Substitutions in a minibinder against ribosomal protein L9

The target is 50S ribosomal protein L9 from Buchnera aphidicola.

Target sequence: MQIILLEKISNLGNKGDIVKVLPGYANNFLIPSKKAVLATKKNITYFENKKLEIKKQIDQKIISSKNKVDQIKSIGMINIASKSSIDGKFFGSIGVRDIINTLQSLGIIVHKSEINLLSNTIRSVGKYEVVFSPYKNISTTFIVNAISKK

Starting binder sequence: SEEETMIRQARAFMELMEERYPNASNAQLERKARKFFSGDSDEALLRAFFREFRKLLREREAARRQ

This is the structural model for those sequences.
């Protein structure tokens, strides 16, 4: 009896796999527990199309992530100004939202989760290295130049 | 192969049995398995399945005595 797994089952297979099982296992546990469905032609076609759709979405995400990394590499450095004392200490701070807003003004839309600022905030003038990581194993660094605003 | 398929299935079924009946004896687990598959008619597949299942029961008993 052939079934399609709806979830990963150790020693049996991964989600979407077509496996041959004893009818008792399928009829008395896997199907009633909604862990599998019969491997009918209709069900096989549905899950094959679902796999292709998911792969397409992942490939599109990888391509868009690489394009954003290239955009950020071409900029290299952004300037963010804030009011500071004579010593160069800001009265407030520069955070991830300020970085996102500046990148958006340059035509690059990023999410907070994709930006890693080691100090969490910038409190004085200077140059700070920031990591942009839009996808697993796809990342780059760029410079935030924190400057004094008159 | 069908034998490899039955071996993998026996291992998956053993995990189910240990989850549901963690304190059952090997004799109790084998009795439950025979009842579970009592409607199955493919004797060659059942033989391959129970060969591996009984092997796993022996390994389970040895591990519990340690």
């Amino acid at each position: 009896m052939q079934i399609i797994l709806l979830e990963k089952i150790s020693n049996l297979g991964n989600k979407g796999d077509i496996v041959k099982v004893l009818p008792g296992y399928a009829n008395n546990f896997l199907i009633p527990s909604k862990k599998a469905v019969l491997a009918t032609k209709k069900n096989i076609t549905y899950f094959e199309n679902k796999k292709l759709e998911i792969k397409k979405q992942i490939d599109q995400k990888i391509i868009s992530s690489k394009n954003k990394v290239d955009q950020i590499k071409s900029i290299g450095m952004i300037n963010i100004a804030s009011k500071s004392s004579i010593d160069g200490k800001f009265f407030g701070s520069i955070g991830v939202r300020d970085i996102i807003n500046t990148l958006q003004s340059l035509g690059i839309i990023v999410h907070k989760s994709e930006i890693n600022l080691l100090s969490n905030t910038i409190r004085s003038v200077g140059k700070y290295e920031v990591v942009f990581s839009p996808y697993k194993n796809i990342s780059t660094t760029f410079i935030v130049n924190a400057i004094s605003k008159k | 192969s069908e034998e490899e398929t039955m071996i993998r299935q026996a291992r998956a079924f053993m995990e189910l049995m240990e989850e549901r009946y963690p304190n059952a004896s090997n004799a109790q687990l084998e009795r439950k398995a025979r009842k579970f598959f009592s409607g199955d008619s493919d004797e060659a597949l059942l033989r391959a399945f129970f060969r591996e299942f009984r092997k796993l029961l022996r390994e389970r008993e040895a591990a519990r005595r340690q």

All structures and binding outcomes described here are computed, not measured in experiments.

1. The first variant has isoleucine in place of Ala12 in the binder's first helix. By the model's reckoning, it binds far more weakly than its parent, the starting design. Ala12 grazes target Ile9, Ser10, Asn11, Leu12 and Tyr25, whereas the variant cannot be placed reliably on the target. A branched side chain probably needs more room than this spot offers, and alanine stays.

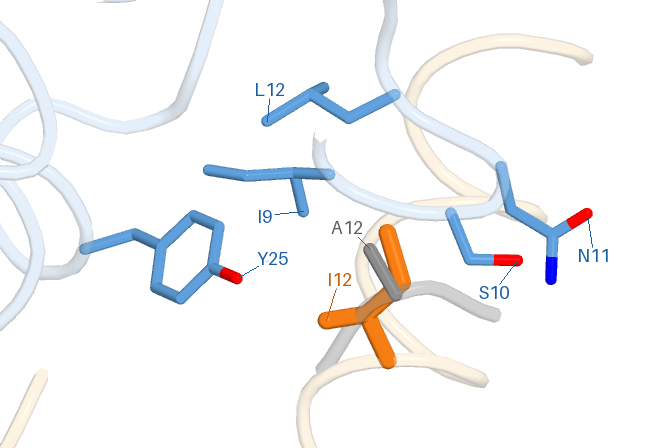
Isoleucine in place of binder Ala12 near target Ile9 to Leu12 and Tyr25, with the old side chain gray, the new one orange and target residues blue. The close-ups each come from a single predicted structure, whose polar contacts are dashed; some don't hold up in repeat predictions, and the text doesn't count them.

2. With aspartate in place of Ser41, in the loop between the binder's second and third helices, the complex is predicted to form more readily. Ser41 has no lasting contact, but Asp41 rests against target Leu22 and takes over a hydrogen bond to the target Gly24 backbone from binder Asp40. Binder Phe13 also gains a backbone hydrogen bond with target Tyr25. Carboxylates accept bonds from backbone amides well, so this one may help seat the binder. This variant becomes the parent.

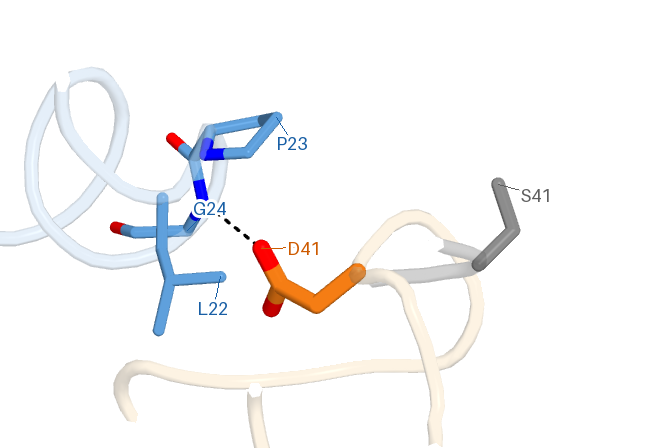
Aspartate in place of binder Ser41, with target Leu22, Pro23 and Gly24.

3. The binder takes methionine in place of Phe13, phenylalanine in place of Met14 and lysine in place of Arg20 in the first helix, plus leucine in place of Phe37 in the second. Predicted binding is about the same. Met13 keeps target Tyr25 but loses Phe29, Lys20 gives up arginine's hydrogen bond to target Ser33, and position 14 stays uninvolved. Leu37 covers target Leu22, Gly24 and Tyr25 as phenylalanine does, suggesting that a ring is optional there. The parent is retained.

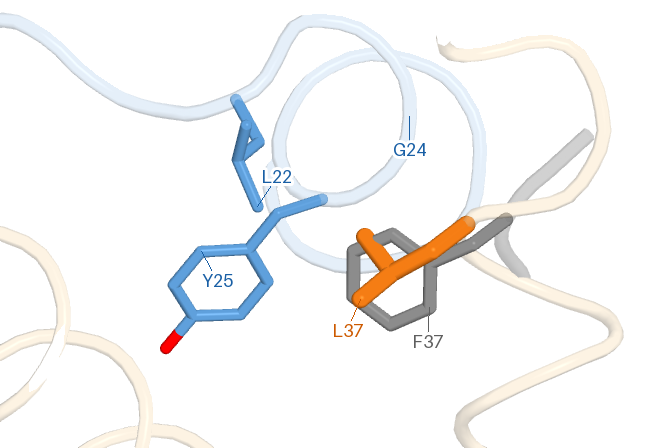
Leucine in place of binder Phe37, with target Leu22, Gly24 and Tyr25.

4. Leucine in place of binder Arg11 (first helix) accompanies asparagine in place of Phe36 (second helix). The computed effect is highly unfavorable for binding. Leu11 still meets target Asn11. Asn36 touches target Phe29 but loses the side-chain contact and backbone hydrogen bond with Asn28, and binder Gln9 and Phe13 lose hydrogen bonds too. A small polar amide may cover the target's ring poorly, though either substitution could be responsible. Neither is kept.

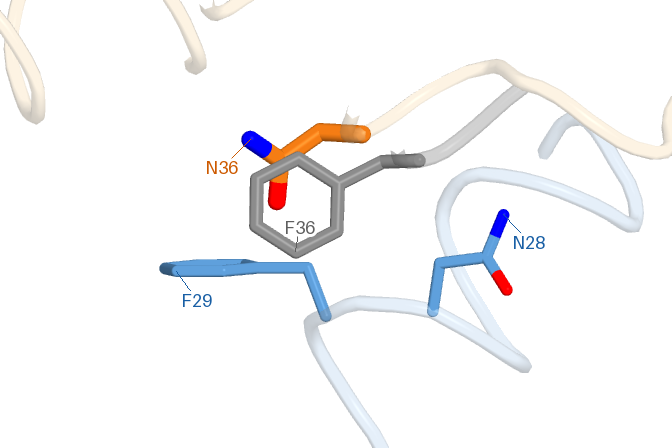
Asparagine in place of binder Phe36, with target Asn28 and Phe29.

5. Once the binder has lysine in place of Glu15 (first helix) and tyrosine in place of Phe49 (third helix), the modelled interaction is severely undermined. In the parent, Glu15 hydrogen-bonds to target Asn11 and Phe49 leans on target Leu22. The variant has no dependable bound structure. Lysine cannot accept hydrogen bonds as glutamate does, and tyrosine brings a hydroxyl to a nonpolar contact, so either might be the cause. Both are dropped.

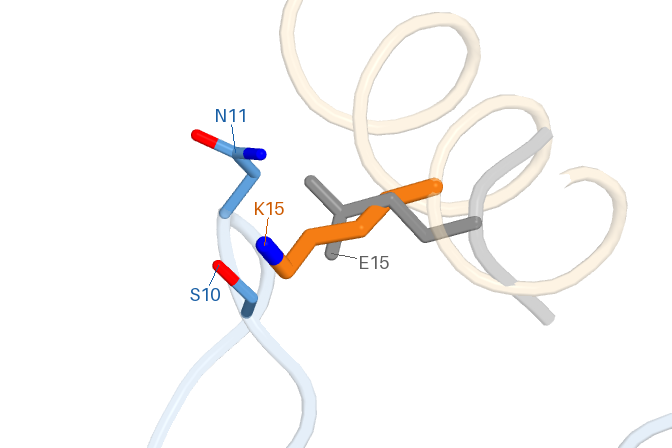
Lysine in place of binder Glu15, with target Ser10 and Asn11.

6. This variant has isoleucine in place of binder Phe36 and alanine in place of Ser38 in the following loop. The model rates it a stronger binder than the parent. Ile36 preserves the backbone hydrogen bond to target Asn28 and the contacts with Asn28 and Phe29, while position 38 has no steady partner either way. Binder Asp40 regains target Pro23 and reclaims the Gly24 bond from Asp41. The loop may settle better, though the credit cannot be divided. Both substitutions carry forward.

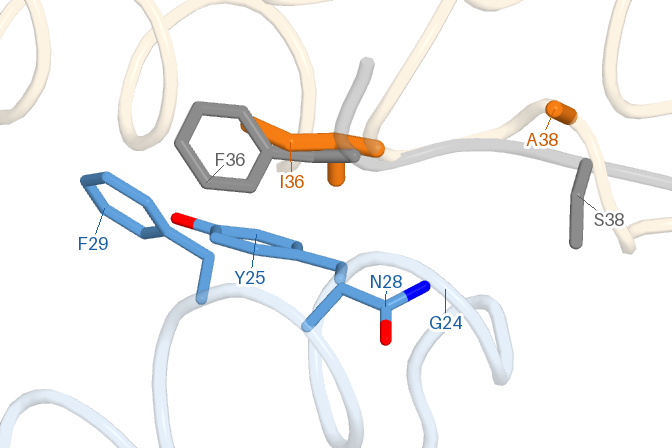
Isoleucine in place of binder Phe36 and alanine in place of Ser38, with target Gly24, Tyr25, Asn28 and Phe29.

7. With glycine in place of binder Asp40 (loop) and tyrosine in place of Leu45 (third helix), the complex is expected to form less readily. Gly40 loses target Pro23 and the Gly24 hydrogen bond, and Tyr45 only brushes target Leu22, which leucine sits against. Binder Asp41 picks up the Gly24 bond, so a more flexible loop or poorer cover of Leu22 may explain the decline. The parent stands.

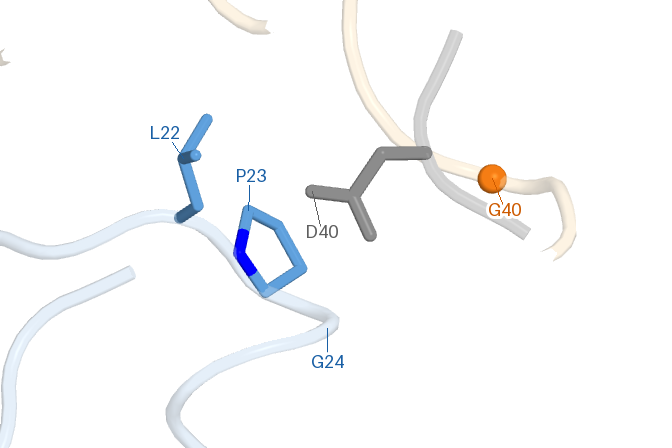
Glycine in place of binder Asp40, with target Leu22, Pro23 and Gly24.

8. The binder receives aspartate in place of Met17 and methionine in place of Glu19 in the first helix, with methionine in place of Ile36 and tyrosine in place of Phe37. Predicted binding is much weaker, and no trustworthy complex emerges. In the parent, Met17 and Ile36 flank target Phe29, Phe37 covers target Leu22, Gly24 and Tyr25, and Glu19 skims target Lys35. Charge at 17 or a hydroxyl at 37 could disrupt these largely nonpolar contacts. The variant is discarded.

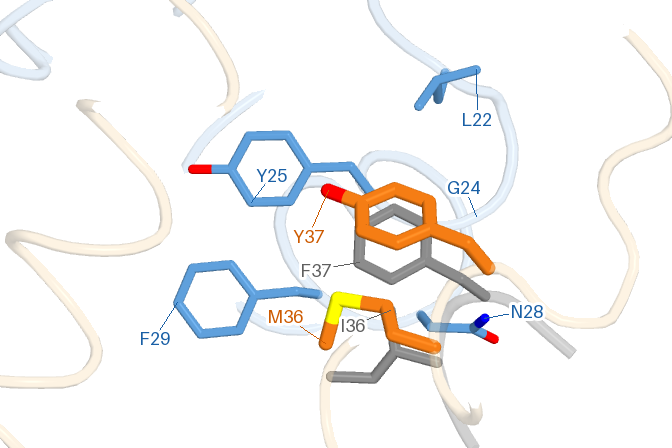
Methionine in place of binder Ile36 and tyrosine in place of Phe37, with target Leu22, Gly24, Tyr25, Asn28 and Phe29.

9. Leucine in place of binder Phe37 now comes alone. Its computed effect is roughly neutral for binding. Leucine again meets target Leu22, Gly24 and Tyr25. Elsewhere, binder Arg8 gains a hydrogen bond to the target Asn11 backbone, while Phe13 loses target Phe29 and Arg20 its bond to target Ser33. Nonpolar cover appears to matter more than aromaticity here. The parent keeps phenylalanine.

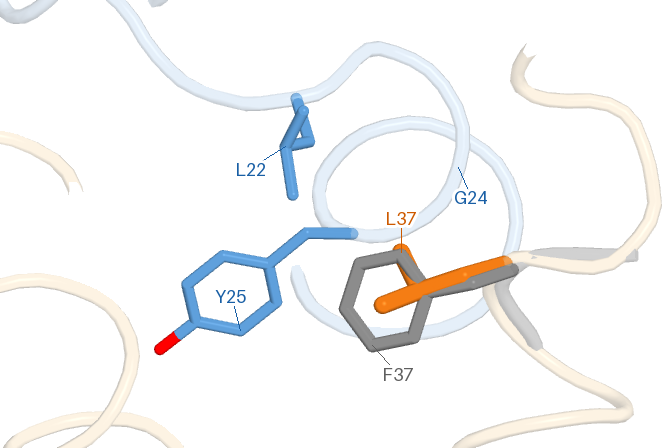
Leucine in place of binder Phe37, with target Leu22, Gly24 and Tyr25.

10. Once the binder's first helix has leucine in place of Arg8 and phenylalanine in place of Leu16, the predicted interaction is greatly weakened. Leu8 contacts target Asn11 more fully than arginine does. However, Leu16 spans target Ile9, Phe29 and Lys35, whereas Phe16 reaches only Phe29. Binder Arg11 and Ala12 lose Asn11, and Phe13 loses its bond with target Tyr25. The rigid ring may displace the helix, although it is not tested alone. Neither substitution is kept.

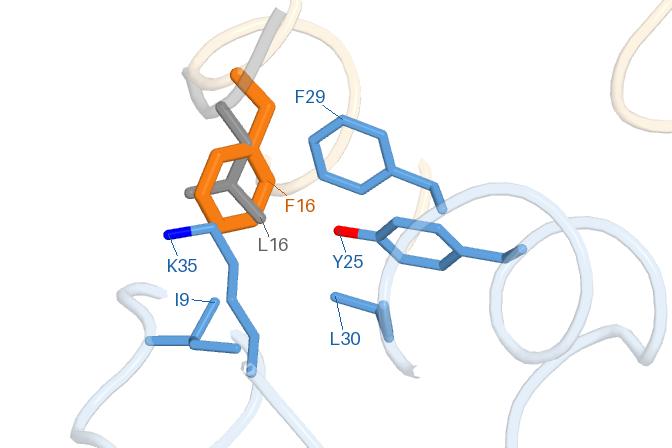
Phenylalanine in place of binder Leu16, with target Ile9, Tyr25, Phe29, Leu30 and Lys35.

11. This variant carries leucine in place of binder Glu15 and methionine in place of Asp40. According to the model, it is a weaker binder than the parent. Leu15 hardly reaches target Ser10 and Asn11, and Met40 lies against target Leu22 and Pro23. The hydrogen bonds from the original residues to target Asn11 and Gly24 are gone, and nonpolar contact seems an inadequate replacement. Both acidic residues stay.

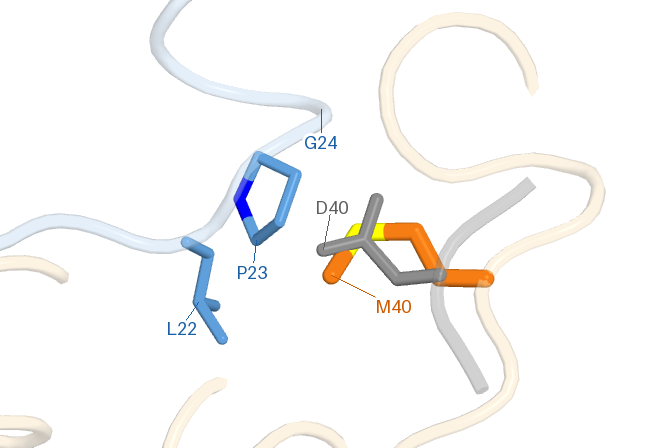
Methionine in place of binder Asp40, with target Leu22, Pro23 and Gly24.

12. With glutamate in place of binder Ala12, alanine in place of both Glu19 and Arg20, and tyrosine in place of Phe37, the complex is predicted to form far less readily. The model finds no convincing arrangement. Glutamate may crowd the spot beside target Asn11, as isoleucine seems to, and Ala20 is too short for arginine's contacts with target Phe29 and Ser33. Tyr37 is also suspect, but again has company. The parent is unchanged.

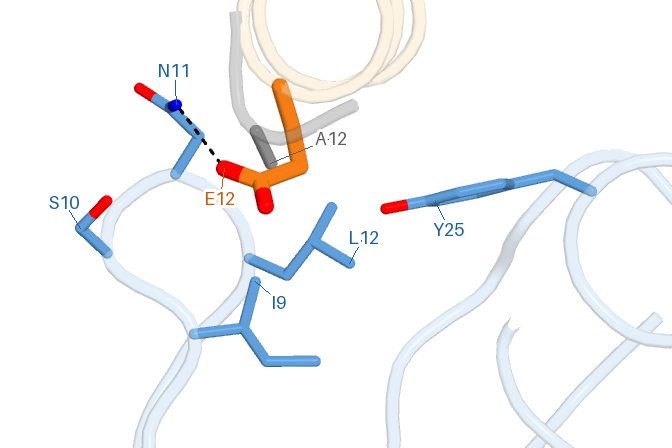
Glutamate in place of binder Ala12, with target Ile9 to Leu12 and Tyr25.

13. The binder has tyrosine in place of Phe13 and isoleucine in place of Phe37. Modelled binding is weaker. Tyr13 still touches target Tyr25 but loses the backbone hydrogen bond and the contact with Phe29. Ile37 retains only Tyr25, losing target Leu22 and Gly24. Since leucine keeps those contacts, branching close to the backbone may give the wrong shape, though Tyr13 could also contribute. Both are set aside.

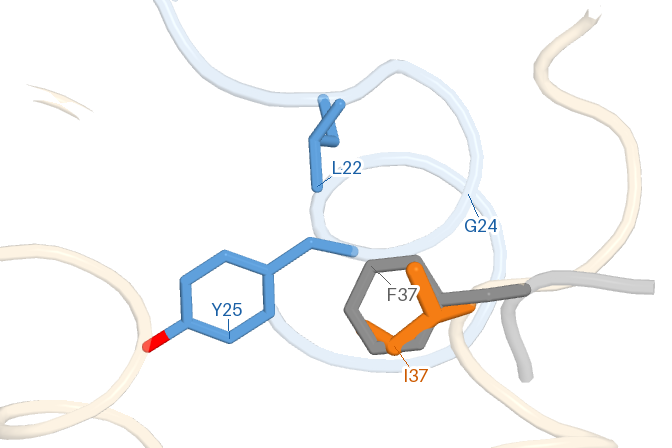
Isoleucine in place of binder Phe37, with target Leu22, Gly24 and Tyr25.

14. Alanine in place of binder Asp40 joins glutamine in place of Leu45, valine in place of Leu46 and tryptophan in place of Phe49 in the third helix. The predicted effect is strongly unfavorable. Ala40 loses target Pro23 and Gly24, while Gln45 and Trp49 still meet target Leu22 and position 46 stays marginal. Losing the aspartate plausibly costs something, but the contacts do not fully explain so large a drop. None is retained.

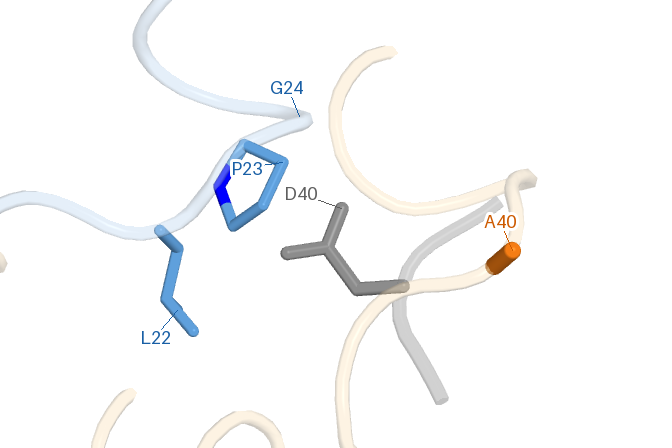
Alanine in place of binder Asp40, with target Leu22, Pro23 and Gly24.

15. Once the binder has asparagine in place of Thr5, serine in place of Ala12 and methionine in place of Phe13 in the first helix, plus leucine in place of Phe37, the computed interaction is strengthened. Asn5 hydrogen-bonds to the target Lys20 backbone, where the parent's threonine has no steady contact. Ser12 trades target Asn11 for Leu12 and hydrogen-bonds to Tyr25. Met13 keeps Tyr25 but loses Phe29, and Leu37 preserves phenylalanine's contacts. Met13 and Leu37 also appear in the neutral third variant, which points toward the new polar residues without isolating them. This variant becomes the parent.

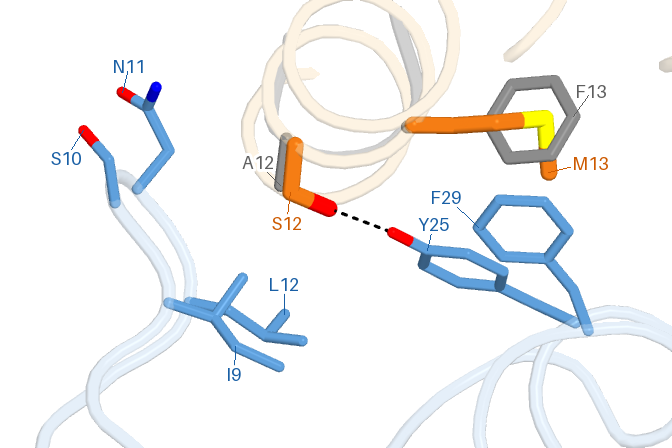
Serine in place of binder Ala12 and methionine in place of Phe13, with target Ile9 to Leu12, Tyr25 and Phe29.

16. The next variant has glutamate in place of binder Met13. By the model's estimate, it binds far more weakly than the parent. Glu13 keeps the contact and backbone bond with target Tyr25, but binder Asn5 and Gln9 lose their bonds to target Lys20, and Phe49 leaves target Leu22. Burying a charge beside the ring is probably costly and may shift the binder. Methionine stays.

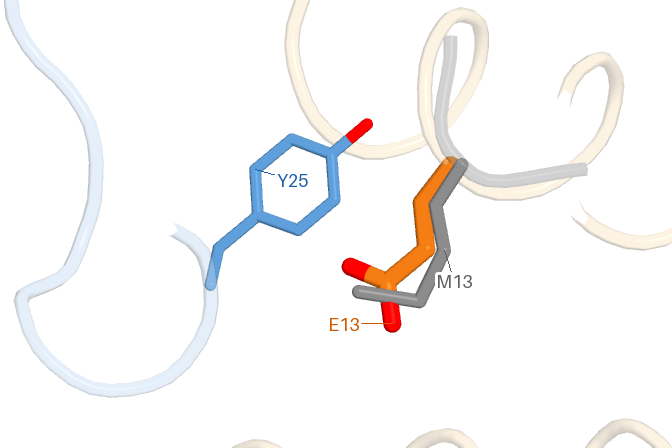
Glutamate in place of binder Met13, with target Tyr25.

17. With glutamine in place of Glu2 and aspartate in place of Glu15 in the binder's first helix, glutamate in place of Gln28 in the second and arginine in place of Lys55 in the third, the complex is expected to form about as readily. Asp15 hydrogen-bonds to target Asn11, whereas this parent's glutamate bonds to Ser10, so either acid seems to serve. The other positions make no sustained contact. The parent remains.

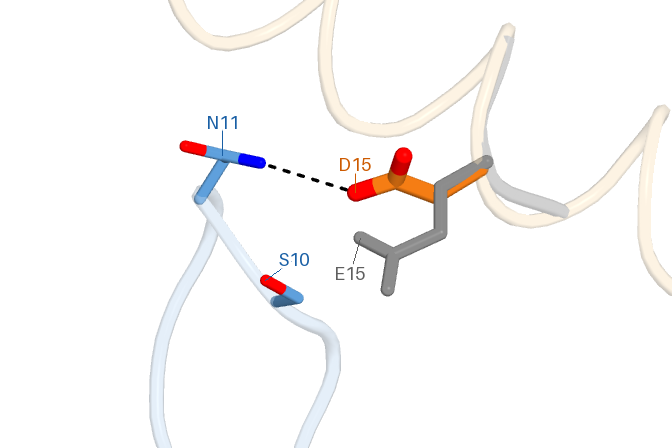
Aspartate in place of binder Glu15, with target Ser10 and Asn11.

18. Aspartate in place of binder Glu15 returns, with aspartate in place of Asn23 in a loop, and glutamate in place of Leu45 and valine in place of Ala48 in the third helix. Predicted binding is essentially unchanged. Asp15 again bonds to target Asn11, and positions 23 and 48 stay clear of the target. Glu45 still meets target Leu22, perhaps through its nonpolar stem, suggesting a tolerant position. None carries forward.

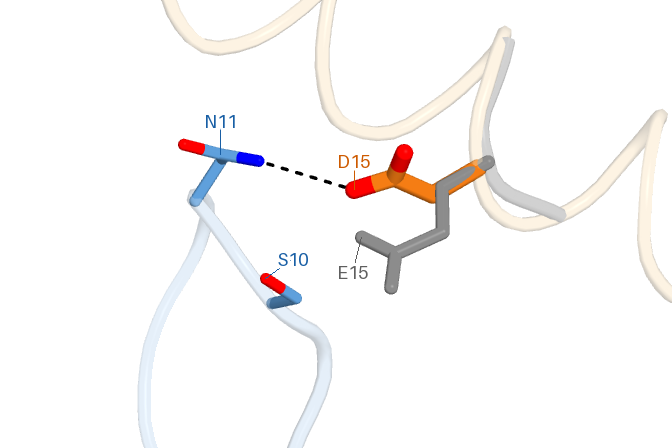
Aspartate in place of binder Glu15, with target Ser10 and Asn11.

19. The binder takes glutamine in place of Glu2 and phenylalanine in place of Leu37. The computed effect is about neutral. Position 2 remains disengaged, and Phe37 covers target Leu22, Gly24 and Tyr25 just as leucine does. Binder Ile36 and Asp40 add contacts with target Gly24 and Pro23, respectively, without evident benefit. The parent is retained.

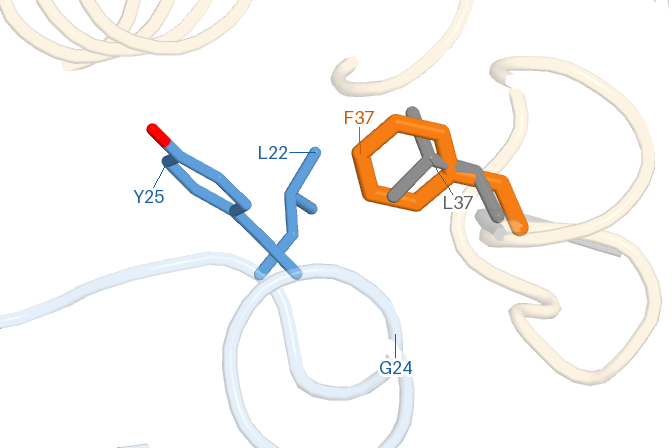
Phenylalanine in place of binder Leu37, with target Leu22, Gly24 and Tyr25.

The best design is variant 15, predicted to bind far better than the start through a confidently modelled interface. It accumulates Asn5, Ser12, Met13, Ile36, Leu37, Ala38 and Asp41.

Final binder sequence: SEEENMIRQARSMMELMEERYPNASNAQLERKARKILAGDDDEALLRAFFREFRKLLREREAARRQ

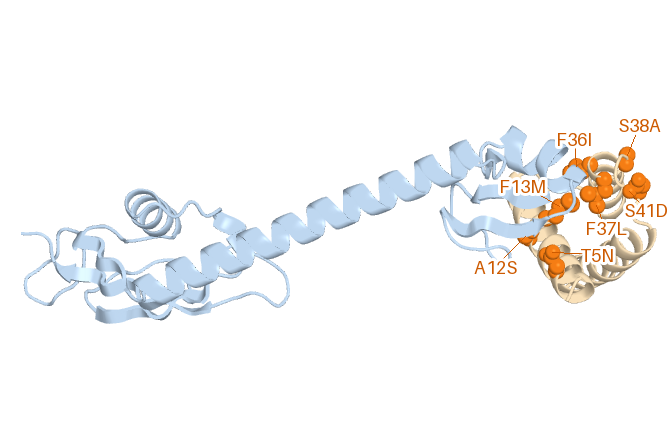
The whole final complex, with the target pale blue, the binder pale orange and side chains that differ from the start as orange spheres.

The predictions favor nonpolar cover for target Leu22, Tyr25 and Phe29. Binder Met6, Leu37, Leu45 and Phe49 gather around Leu22, Met13 and Leu37 meet Tyr25, and Leu16, Met17 and Ile36 meet Phe29. Methionine or phenylalanine suits position 13, leucine 16, isoleucine 36, and leucine or phenylalanine 37.

They also favor hydrogen bonds around this patch. Binder Asn5 and Gln9 bond to the target backbone at Lys20, Gln9 also at Leu22, and a small serine at 12 bonds to target Tyr25. An acid at 15 serves target Ser10 or Asn11, and Asp40 engages the target Gly24 backbone. Aspartate at 41 helps on its own, although it has no steady contact in the final model.

The clearest things to avoid are isoleucine at binder position 12, probably for its bulk, and glutamate at 13. Losing the acid at 15 or 40, making 17 or 36 polar, or placing phenylalanine at 16, tyrosine at 13, or tyrosine or isoleucine at 37 also accompanies weaker predicted binding, but only in combination with other substitutions, so these warnings are less certain.